Target, the Zn-dependent peptidase ImmA (M78 family) from Bacillaceae: MRANTLFSVDKIEIEANTFAIELLLPDDVIIQYQGTDLTIYDVAKMYSVPQELVHLKNFNHETERIFV

Starting antibody Fv, numbered sequentially along each chain: VH: EVQLLESGPGLVKPSQTLSLTCTVSGGSTSLSYSLLSWIRQHPGKGLEWIGYILLLSRTNYNPSLKSRVAMSVDTSKNQFSLTLSSVTAADTAVYYCARQDLLDPESRIWGQGTLVTVSS VL: DIQMTQSPSSLSASVGDRVTIACRASQSVSKALNWYQQKPGKAPKLLIYAASKLLSGVPSRFSGSGSGTDFTLTISSVRPEDFATYFCQQTYTRTLTFGQGTKVDIK

This is the structural model for those sequences.
């Protein structure tokens, strides 16, 4: 079962990558770009964060406005 | 030490177009990763945001001015510009340019300001 | 557009006083609020972003608080160089708007 095997491996990598993205793009960093048209993908590129990890970032009411 | 300086006519007649240029100088000055803004301050009053250019291409203008405002960048001269058409006495203000370095976001530098008077 | 209203419009303080300036938004701006200081004949200078985050080099006697519609700038012990006009600015919407300013004068 490819799906079950991939899910096991993907889950460990997803948890590690979620931890990594929260460390690399903390809320204190991204909130500095409020009032701009920057997307989270723009900010990730500026901080050399892999684009494929960006969707794992958790956003809240205070950081959601960066997504125009 | 990056510096911004506004330049342009200090006096403009009603119905004409106000044109201002901001020159960015000093240090290592690339405009590629910048938020480039114009802000004005009316005599004895507060501040009004006019607009910005983001990443050399994305513009956002104050809706109250949008029909009369245009902004542009000339990277070869390290300059960005503002035009405001069909001016009236209500457009008399000190005009500031500002730059936020997106690679050093606490680096938010304003020019000294230039007074533009709209009068017959 | 979100209107920003500051109070008071002006105040007088002695060196060493605690100074408090209020800023109220007509709609919630979450924590998307900046504070600027402007001295006569000078451009405004950013002190605080995101309601409470001090820029590097800003003295720790400055602090910001609030969220939503009500915000406060506090100077815990005012110094001679702090006599200036202070502006709030919301950055929550694409139309950036400023408060009308609060002038802080020496008593």
């Amino acid at each position: 079962m490819r799906a079950n095997t991939l899910f096991s491996v993907d889950k460990i990598e997803i948890e590690a990558n979620t931890f990594a993205i929260e460390l690399l793009l903390p809320d204190d960093v991204i909130i500095q770009y409020q009032g701009t048209d920057l997307t989270i993908y723009d900010v990730a590129k500026m901080y050399s964060v892999p684009q494929e990890l960006v969707h794992l970032k958790n956003f809240n009411h205070e950081t959601e406005r960066i997504f125009v | 030490e990056v510096q911004l300086l506004e330049s342009g006519p200090g006096l403009v007649k009603p119905s004409q177009t106000l044109s201002l240029t901001c020159t960015v100088s000093g240090g290592s000055t690339s405009l590629s990763y910048s938020l480039l803004s114009w802000i004005r301050q009316h005599p004895g009053k507060g501040l009004e945001w006019i607009g910005y250019i983001l990443l050399l291409s994305r513009t956002n203008y104050n809706p109250s001015l949008k029909s009369r405002v245009a902004m542009s960048v000339d990277t070869s001269k390290n300059q960005f510009s503002l035009t405001l058409s069909s001016v009236t006495a209500a457009d008399t203000a000190v005009y500031y340019c500002a730059r936020q370095d997106l690679l050093d976001p606490e680096s938010r530098i304003w020019g000294q300001g230039t007074l533009v008077t709209v009068s017959s | 557009d979100i209107q920003m209203t500051q109070s008071p419009s002006s105040l007088s303080a002695s060196v060493g006083d605690r100074v408090t300036i209020a800023c109220r938004a007509s709609q919630s701006v979450s924590k998307a609020l900046n504070w600027y200081q402007q001295k006569p004949g000078k451009a405004p200078k950013l002190l605080i972003y995101a309601a409470s985050k001090l820029l590097s080099g800003v003295p720790s006697r400055f602090s910001g608080s609030g969220s939503g519609t009500d915000f406060t700038l506090t100077i815990s012990s005012v110094r001679p160089e702090d006599f200036a006009t202070y502006f709030c600015q919301q950055t929550y919407t694409r139309t950036l708007t400023f408060g009308q300013g609060t002038k802080v004068d020496i008593k």

All structures and binding effects here come from computed models, not measurements.

## Mutant 1

With heavy Y52F + heavy L102I + light Y49F + light A50P, the antibody is predicted to bind less strongly than the starting design, which stays the baseline. Phenylalanine lacks the hydroxyl that heavy Y52 uses to hydrogen-bond to target D37. Heavy L102 lies against target Y33, L38 and M46, while light Y49 and A50 touch target Q32 and I31. The mutant has no reliable pose, and no swap can be singled out.

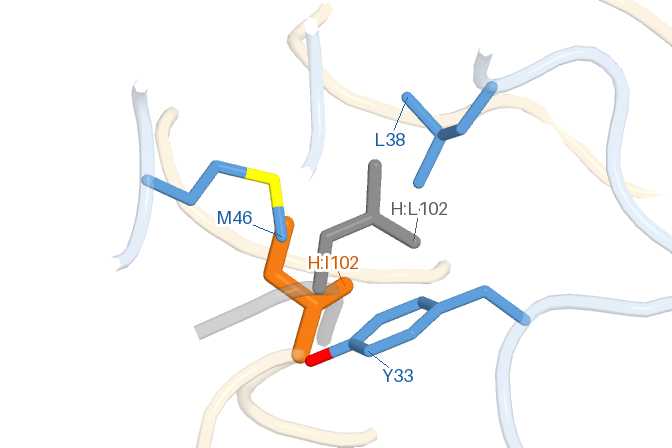
Heavy L102I, with the old side chain gray, the new one orange, and target Y33, L38 and M46 blue. Throughout, dashed lines are the polar contacts of just the one model drawn; the description keeps to bonds found in a majority of the models.

## Mutant 2

For heavy L103F + light Y92A, the prediction is weaker binding than the baseline. Heavy L103 rests on target M46, and light Y92 on target R65. Crowding at the first site or lost packing at the second could be responsible, but the new contacts are uncertain.

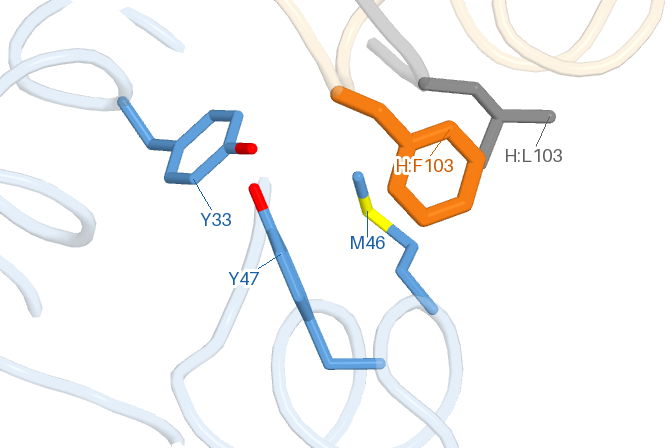
Heavy L103F beside target Y33, M46 and Y47.

## Mutant 3

Against the baseline, heavy Y52T + heavy L102V + light T91Y + light R94I ranks far lower for predicted binding. Target D37 loses two partners: hydrogen-bonding heavy Y52 and salt-bridging light R94. Valine also shortens the hydrophobic side chain at heavy 102. Without a dependable pose, these remain possible causes.

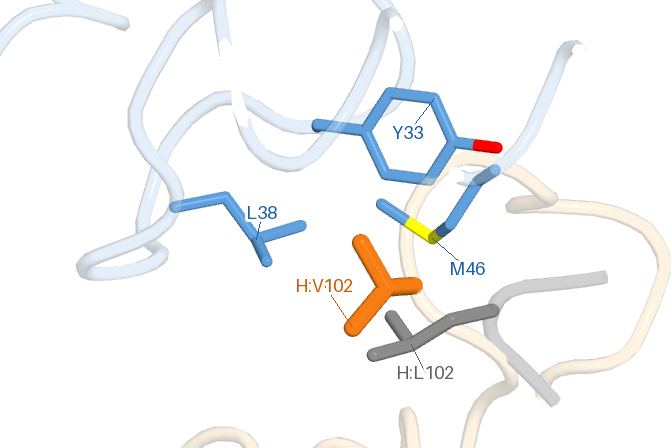
Heavy L102V laid onto the baseline pose, near target Y33, L38 and M46.

## Mutant 4

With heavy L102D + heavy L103M, the antibody is expected to bind about as strongly, so the baseline stays. Both leucines touch target M46, but the mutant docks differently: heavy D102 hydrogen-bonds to the target I40 backbone, and heavy M103 meets target T39, I40, I66 and F67. The tie therefore says little about whether the original site tolerates aspartate.

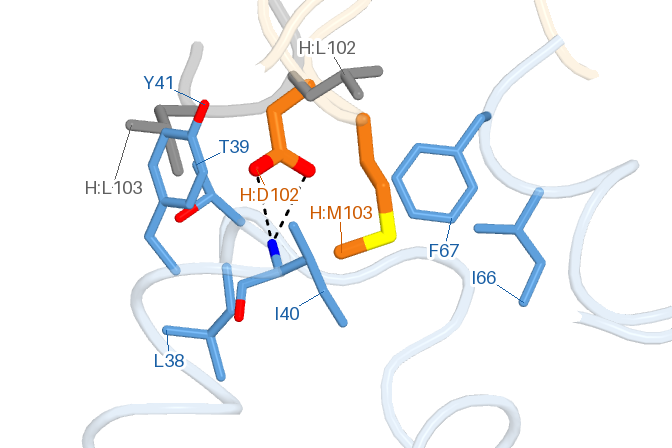
Heavy L102D + L103M near target T39, I40, I66 and F67, with the old binder laid onto the new pose.

## Mutant 5

For light T91Y + light L96R, the prediction is improved binding, and this becomes the baseline. Light Y91 keeps the backbone hydrogen bond to target G35 and adds packing on target Q34. Where light L96 only grazes target G35, arginine hydrogen-bonds to the backbone of target Q34 and G35. A long donor plausibly suits this loop's carbonyls, though neither swap is tested alone. Some contacts lapse, including heavy L102 with target L38.

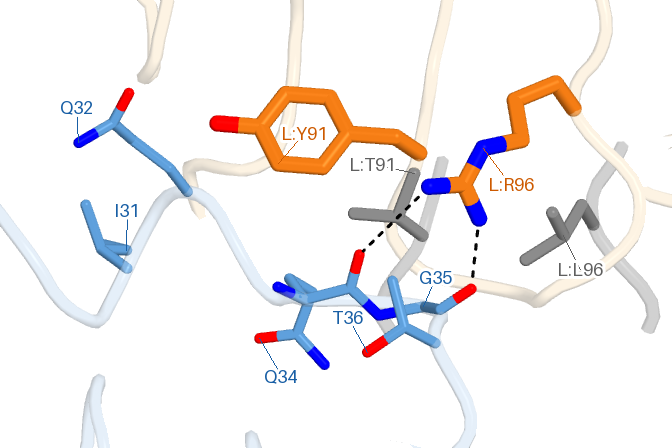
Light T91Y + L96R beside target Q34, G35 and T36.

## Mutant 6

Compared with the new baseline, heavy Y52P + heavy R58N + light Y49D + light K53A ranks far lower for computed binding. The swaps remove two salt bridges, heavy R58 to target D42 and light K53 to target D28, along with heavy Y52's hydrogen bond to target G35. Light D49 also brings an acid near target D28. Poorer charge matching is a likely cause, though the pose is unresolved.

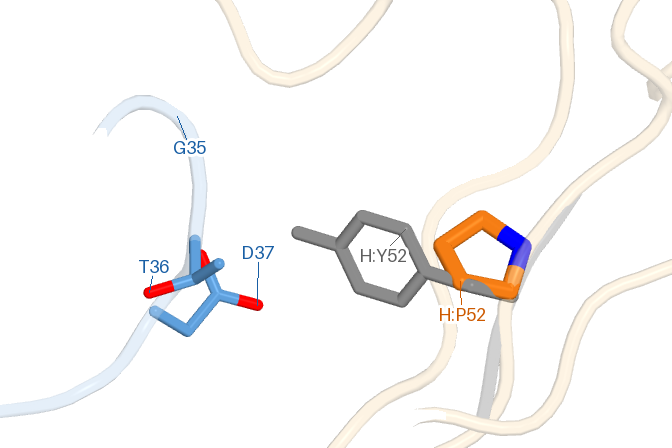
Heavy Y52P laid onto the baseline pose, near target G35, T36 and D37.

## Mutant 7

With heavy L54F + light Y49G, the antibody is predicted to bind far less strongly. Heavy L54 touches target D37 and L38, whereas phenylalanine keeps only the latter. Light 49 gives up a faint contact with target D28, and light Y91 loses its backbone bond to target G35, suggesting the target loop sits less well.

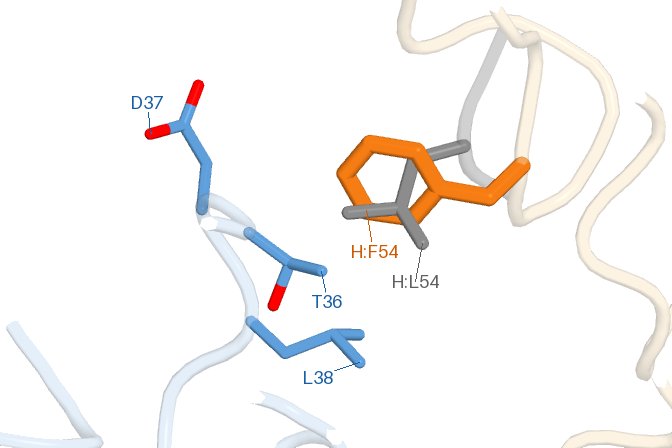
Heavy L54F beside target T36, D37 and L38.

## Mutant 8

For heavy L54W, the prediction is much weaker binding than the baseline. No trustworthy pose emerges. Together with mutant 7, this suggests that the space beside target D37 and L38 fits leucine better than a bulky ring.

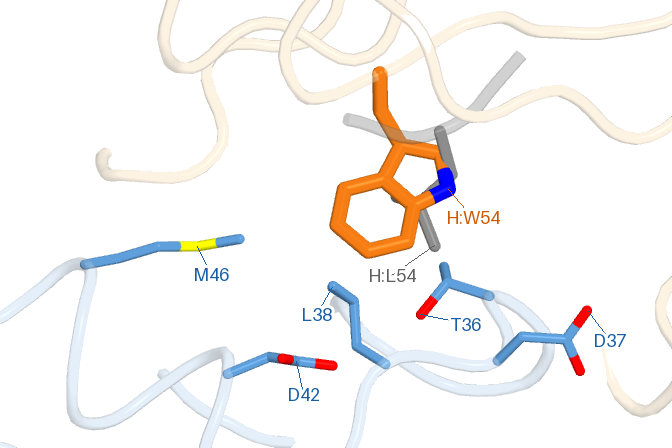
Heavy L54W near target D37, L38, D42 and M46.

## Mutant 9

Against the baseline, heavy Y52R ranks higher for predicted binding and is carried forward. The tyrosine at this stage hydrogen-bonds to the target G35 backbone. Arginine instead bonds to the target T36 backbone and forms a salt bridge with target D37, a charge pairing that probably explains the gain. Heavy L102 also regains target L38, while light Y91 loses its bond to target G35.

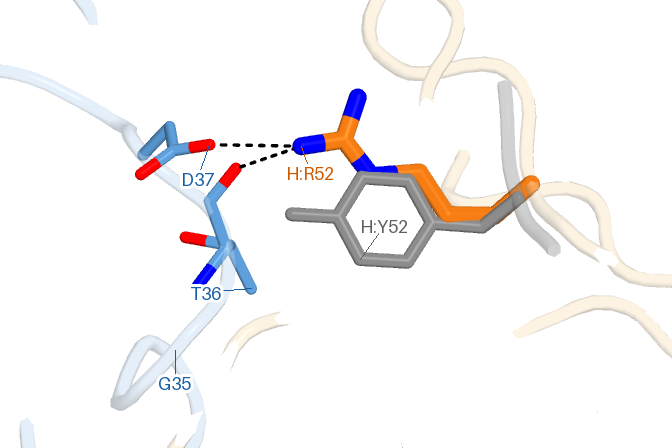
Heavy Y52R beside target G35, T36 and D37.

## Mutant 10

With heavy L102H + heavy L103P, the antibody is expected to bind far less strongly. The two leucines cover a hydrophobic patch of target Y33, L38, M46 and Y47. Histidine is more polar and proline restricts the backbone, so either could disrupt that fit, but the mutant cannot be placed reliably.

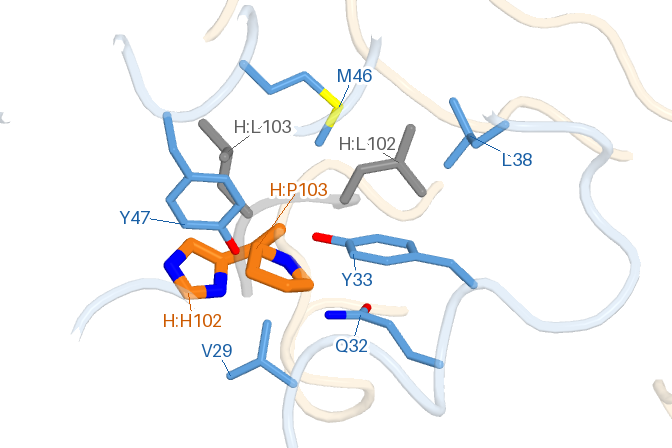
Heavy L102H + L103P laid onto the baseline pose, near target Y33, L38, M46 and Y47.

## Mutant 11

For heavy Y33R + heavy L55K + heavy L103V + light Y49F, predicted binding falls far below the baseline. Heavy Y33 and L103 contact target M46, heavy L55 lies against target L38 and D42, and light Y49 is peripheral. Two new charges beside hydrophobic residues may be costly, although there is no clear pose to check.

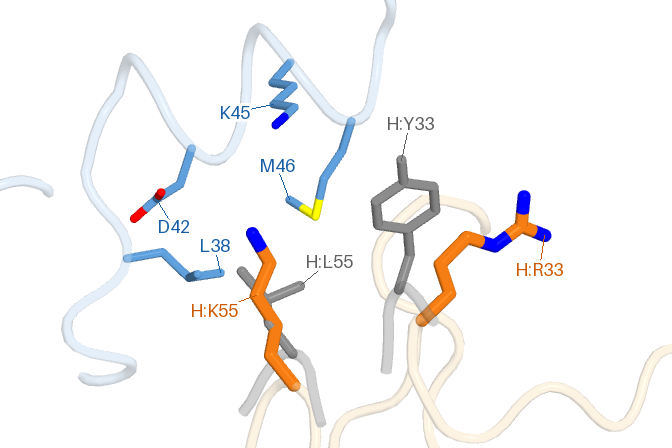
Heavy L55K + Y33R near target L38, D42, K45 and M46.

## Mutant 12

Compared with the baseline, heavy L102Y ranks far lower for modelled binding. The leucine nestles among target Y33, L38 and M46, with its backbone hydrogen-bonded to target Y33. The mutant's pose is uncertain, but a larger, rigid ring probably fits poorly here.

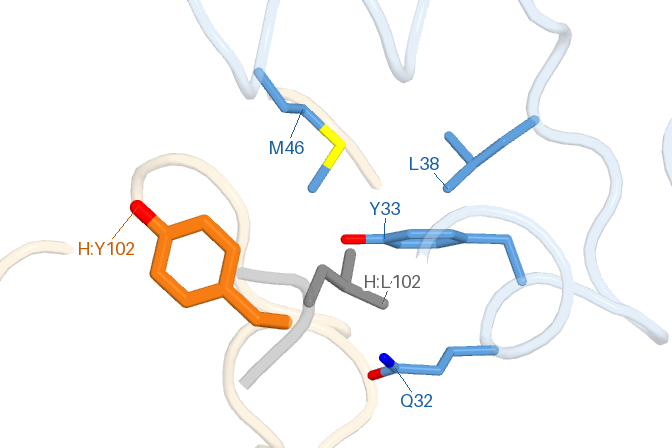
Heavy L102Y among target Q32, Y33, L38 and M46.

## Mutant 13

With heavy L55N + heavy Q100H + heavy D104Y + light Y92S, the antibody is predicted to bind far less strongly. Small polar residues replace heavy L55 on target L38 and light Y92 on target Q34. Target Q32 also has two neighbours altered: heavy Q100, which hydrogen-bonds to it, and heavy D104, which brushes it. With no settled pose, the cause stays open.

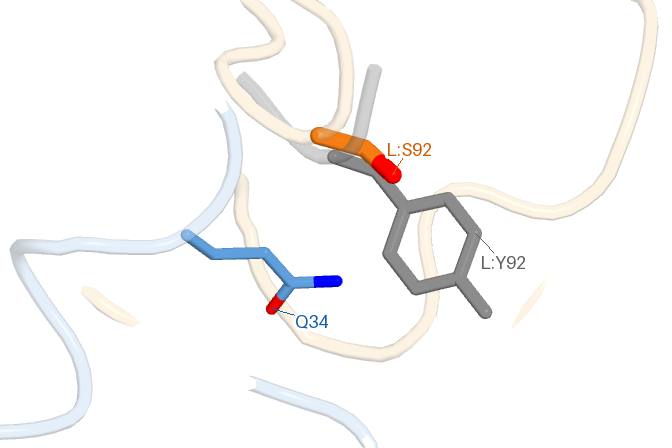
Light Y92S beside target Q34.

## Mutant 14

For heavy L102F + heavy L103F, the prediction is much weaker binding. Both rings still reach target M46, and the heavy 102 backbone gains a hydrogen bond to target Y47. However, heavy 102 and L55 lose target L38, and heavy 103 loses target Y47. The extra bulk seems to prevent close seating.

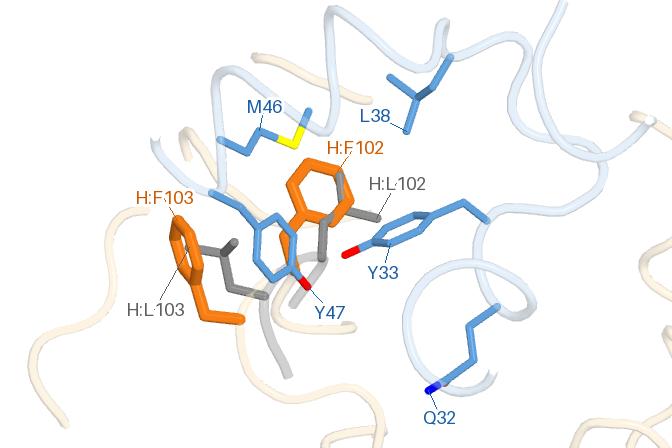
Heavy L102F + L103F near target Y33, L38, M46 and Y47.

## Mutant 15

Against the baseline, heavy L35K + heavy L103Y + light A32L + light Y49G ranks far lower for computed binding. Three contacting side chains grow: heavy L35 at target T36, heavy L103 at target M46 and Y47, and light A32 at target Q34. Light Y49 makes only glancing contacts. Crowding is plausible, but the mutant's placement is unknown.

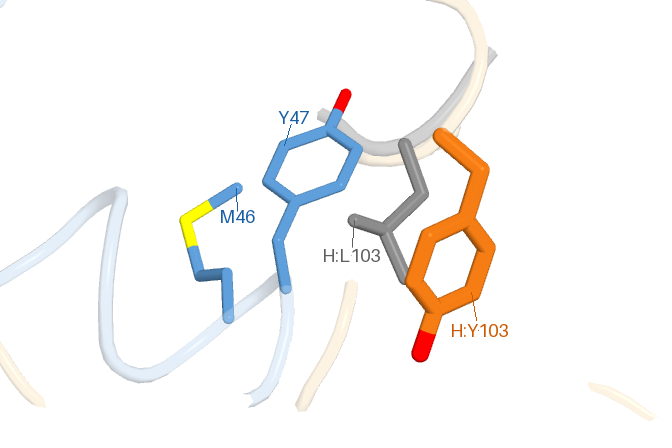
Heavy L103Y laid onto the baseline pose, near target M46 and Y47.

## Mutant 16

With heavy L31G + heavy Q100K + heavy P105T + light S30R, the antibody is predicted to bind more strongly and becomes the baseline. Heavy K100 keeps a hydrogen bond to target Q32 and adds packing, while heavy T105 turns proline's faint touch there into another hydrogen bond. Light R30, unlike serine, reaches target H61 and bonds to its backbone, despite the like charge of target R65 nearby. Heavy 31 has no stable contact before or after. No single swap can take the credit.

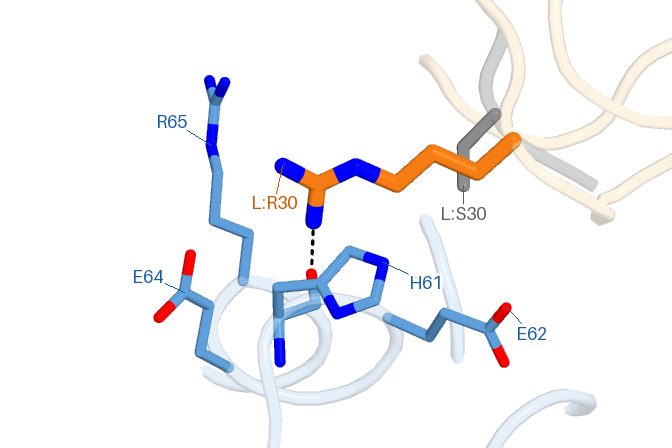
Light S30R near target H61, E62, E64 and R65.

## Final design

Mutant 16 is the best overall, combining heavy L31G + Y52R + Q100K + P105T with light S30R + T91Y + L96R. Its predicted binding is far better than the start's, and its interface is modelled with moderate confidence.

Final sequence: VH: EVQLLESGPGLVKPSQTLSLTCTVSGGSTSGSYSLLSWIRQHPGKGLEWIGRILLLSRTNYNPSLKSRVAMSVDTSKNQFSLTLSSVTAADTAVYYCARKDLLDTESRIWGQGTLVTVSS VL: DIQMTQSPSSLSASVGDRVTIACRASQSVRKALNWYQQKPGKAPKLLIYAASKLLSGVPSRFSGSGSGTDFTLTISSVRPEDFATYFCQQYYTRTRTFGQGTKVDIK

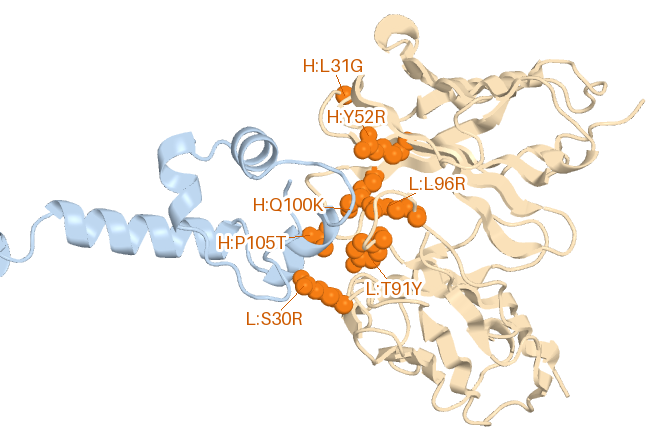
The final complex, with the target pale blue, the binder pale orange and side chains that differ from the start as orange spheres.

## What the target wants

The predictions favor leucine at heavy 54, 102 and 103, against the patch of target Y33, L38, M46 and Y47, flanked by heavy Y33 and L55. Single swaps support this at heavy 54 and 102, while the evidence at heavy 103 comes only from combinations.

They also favor positive partners for the target's aspartates: heavy R52 and light R94 for target D37, heavy R58 for target D42, and light K53 for target D28. Of these, only heavy R52 is tested alone. Grouped swaps point to hydrogen-bond donors at heavy 100 and 105 for target Q32, arginine at light 96 for the target Q34–G35 backbone, and tyrosines at light 91 and 92 against target Q34.

The predictions argue against aromatic rings at heavy 54 or 102 and, less directly, against charges or proline on the hydrophobic patch and swaps that remove the salt bridges.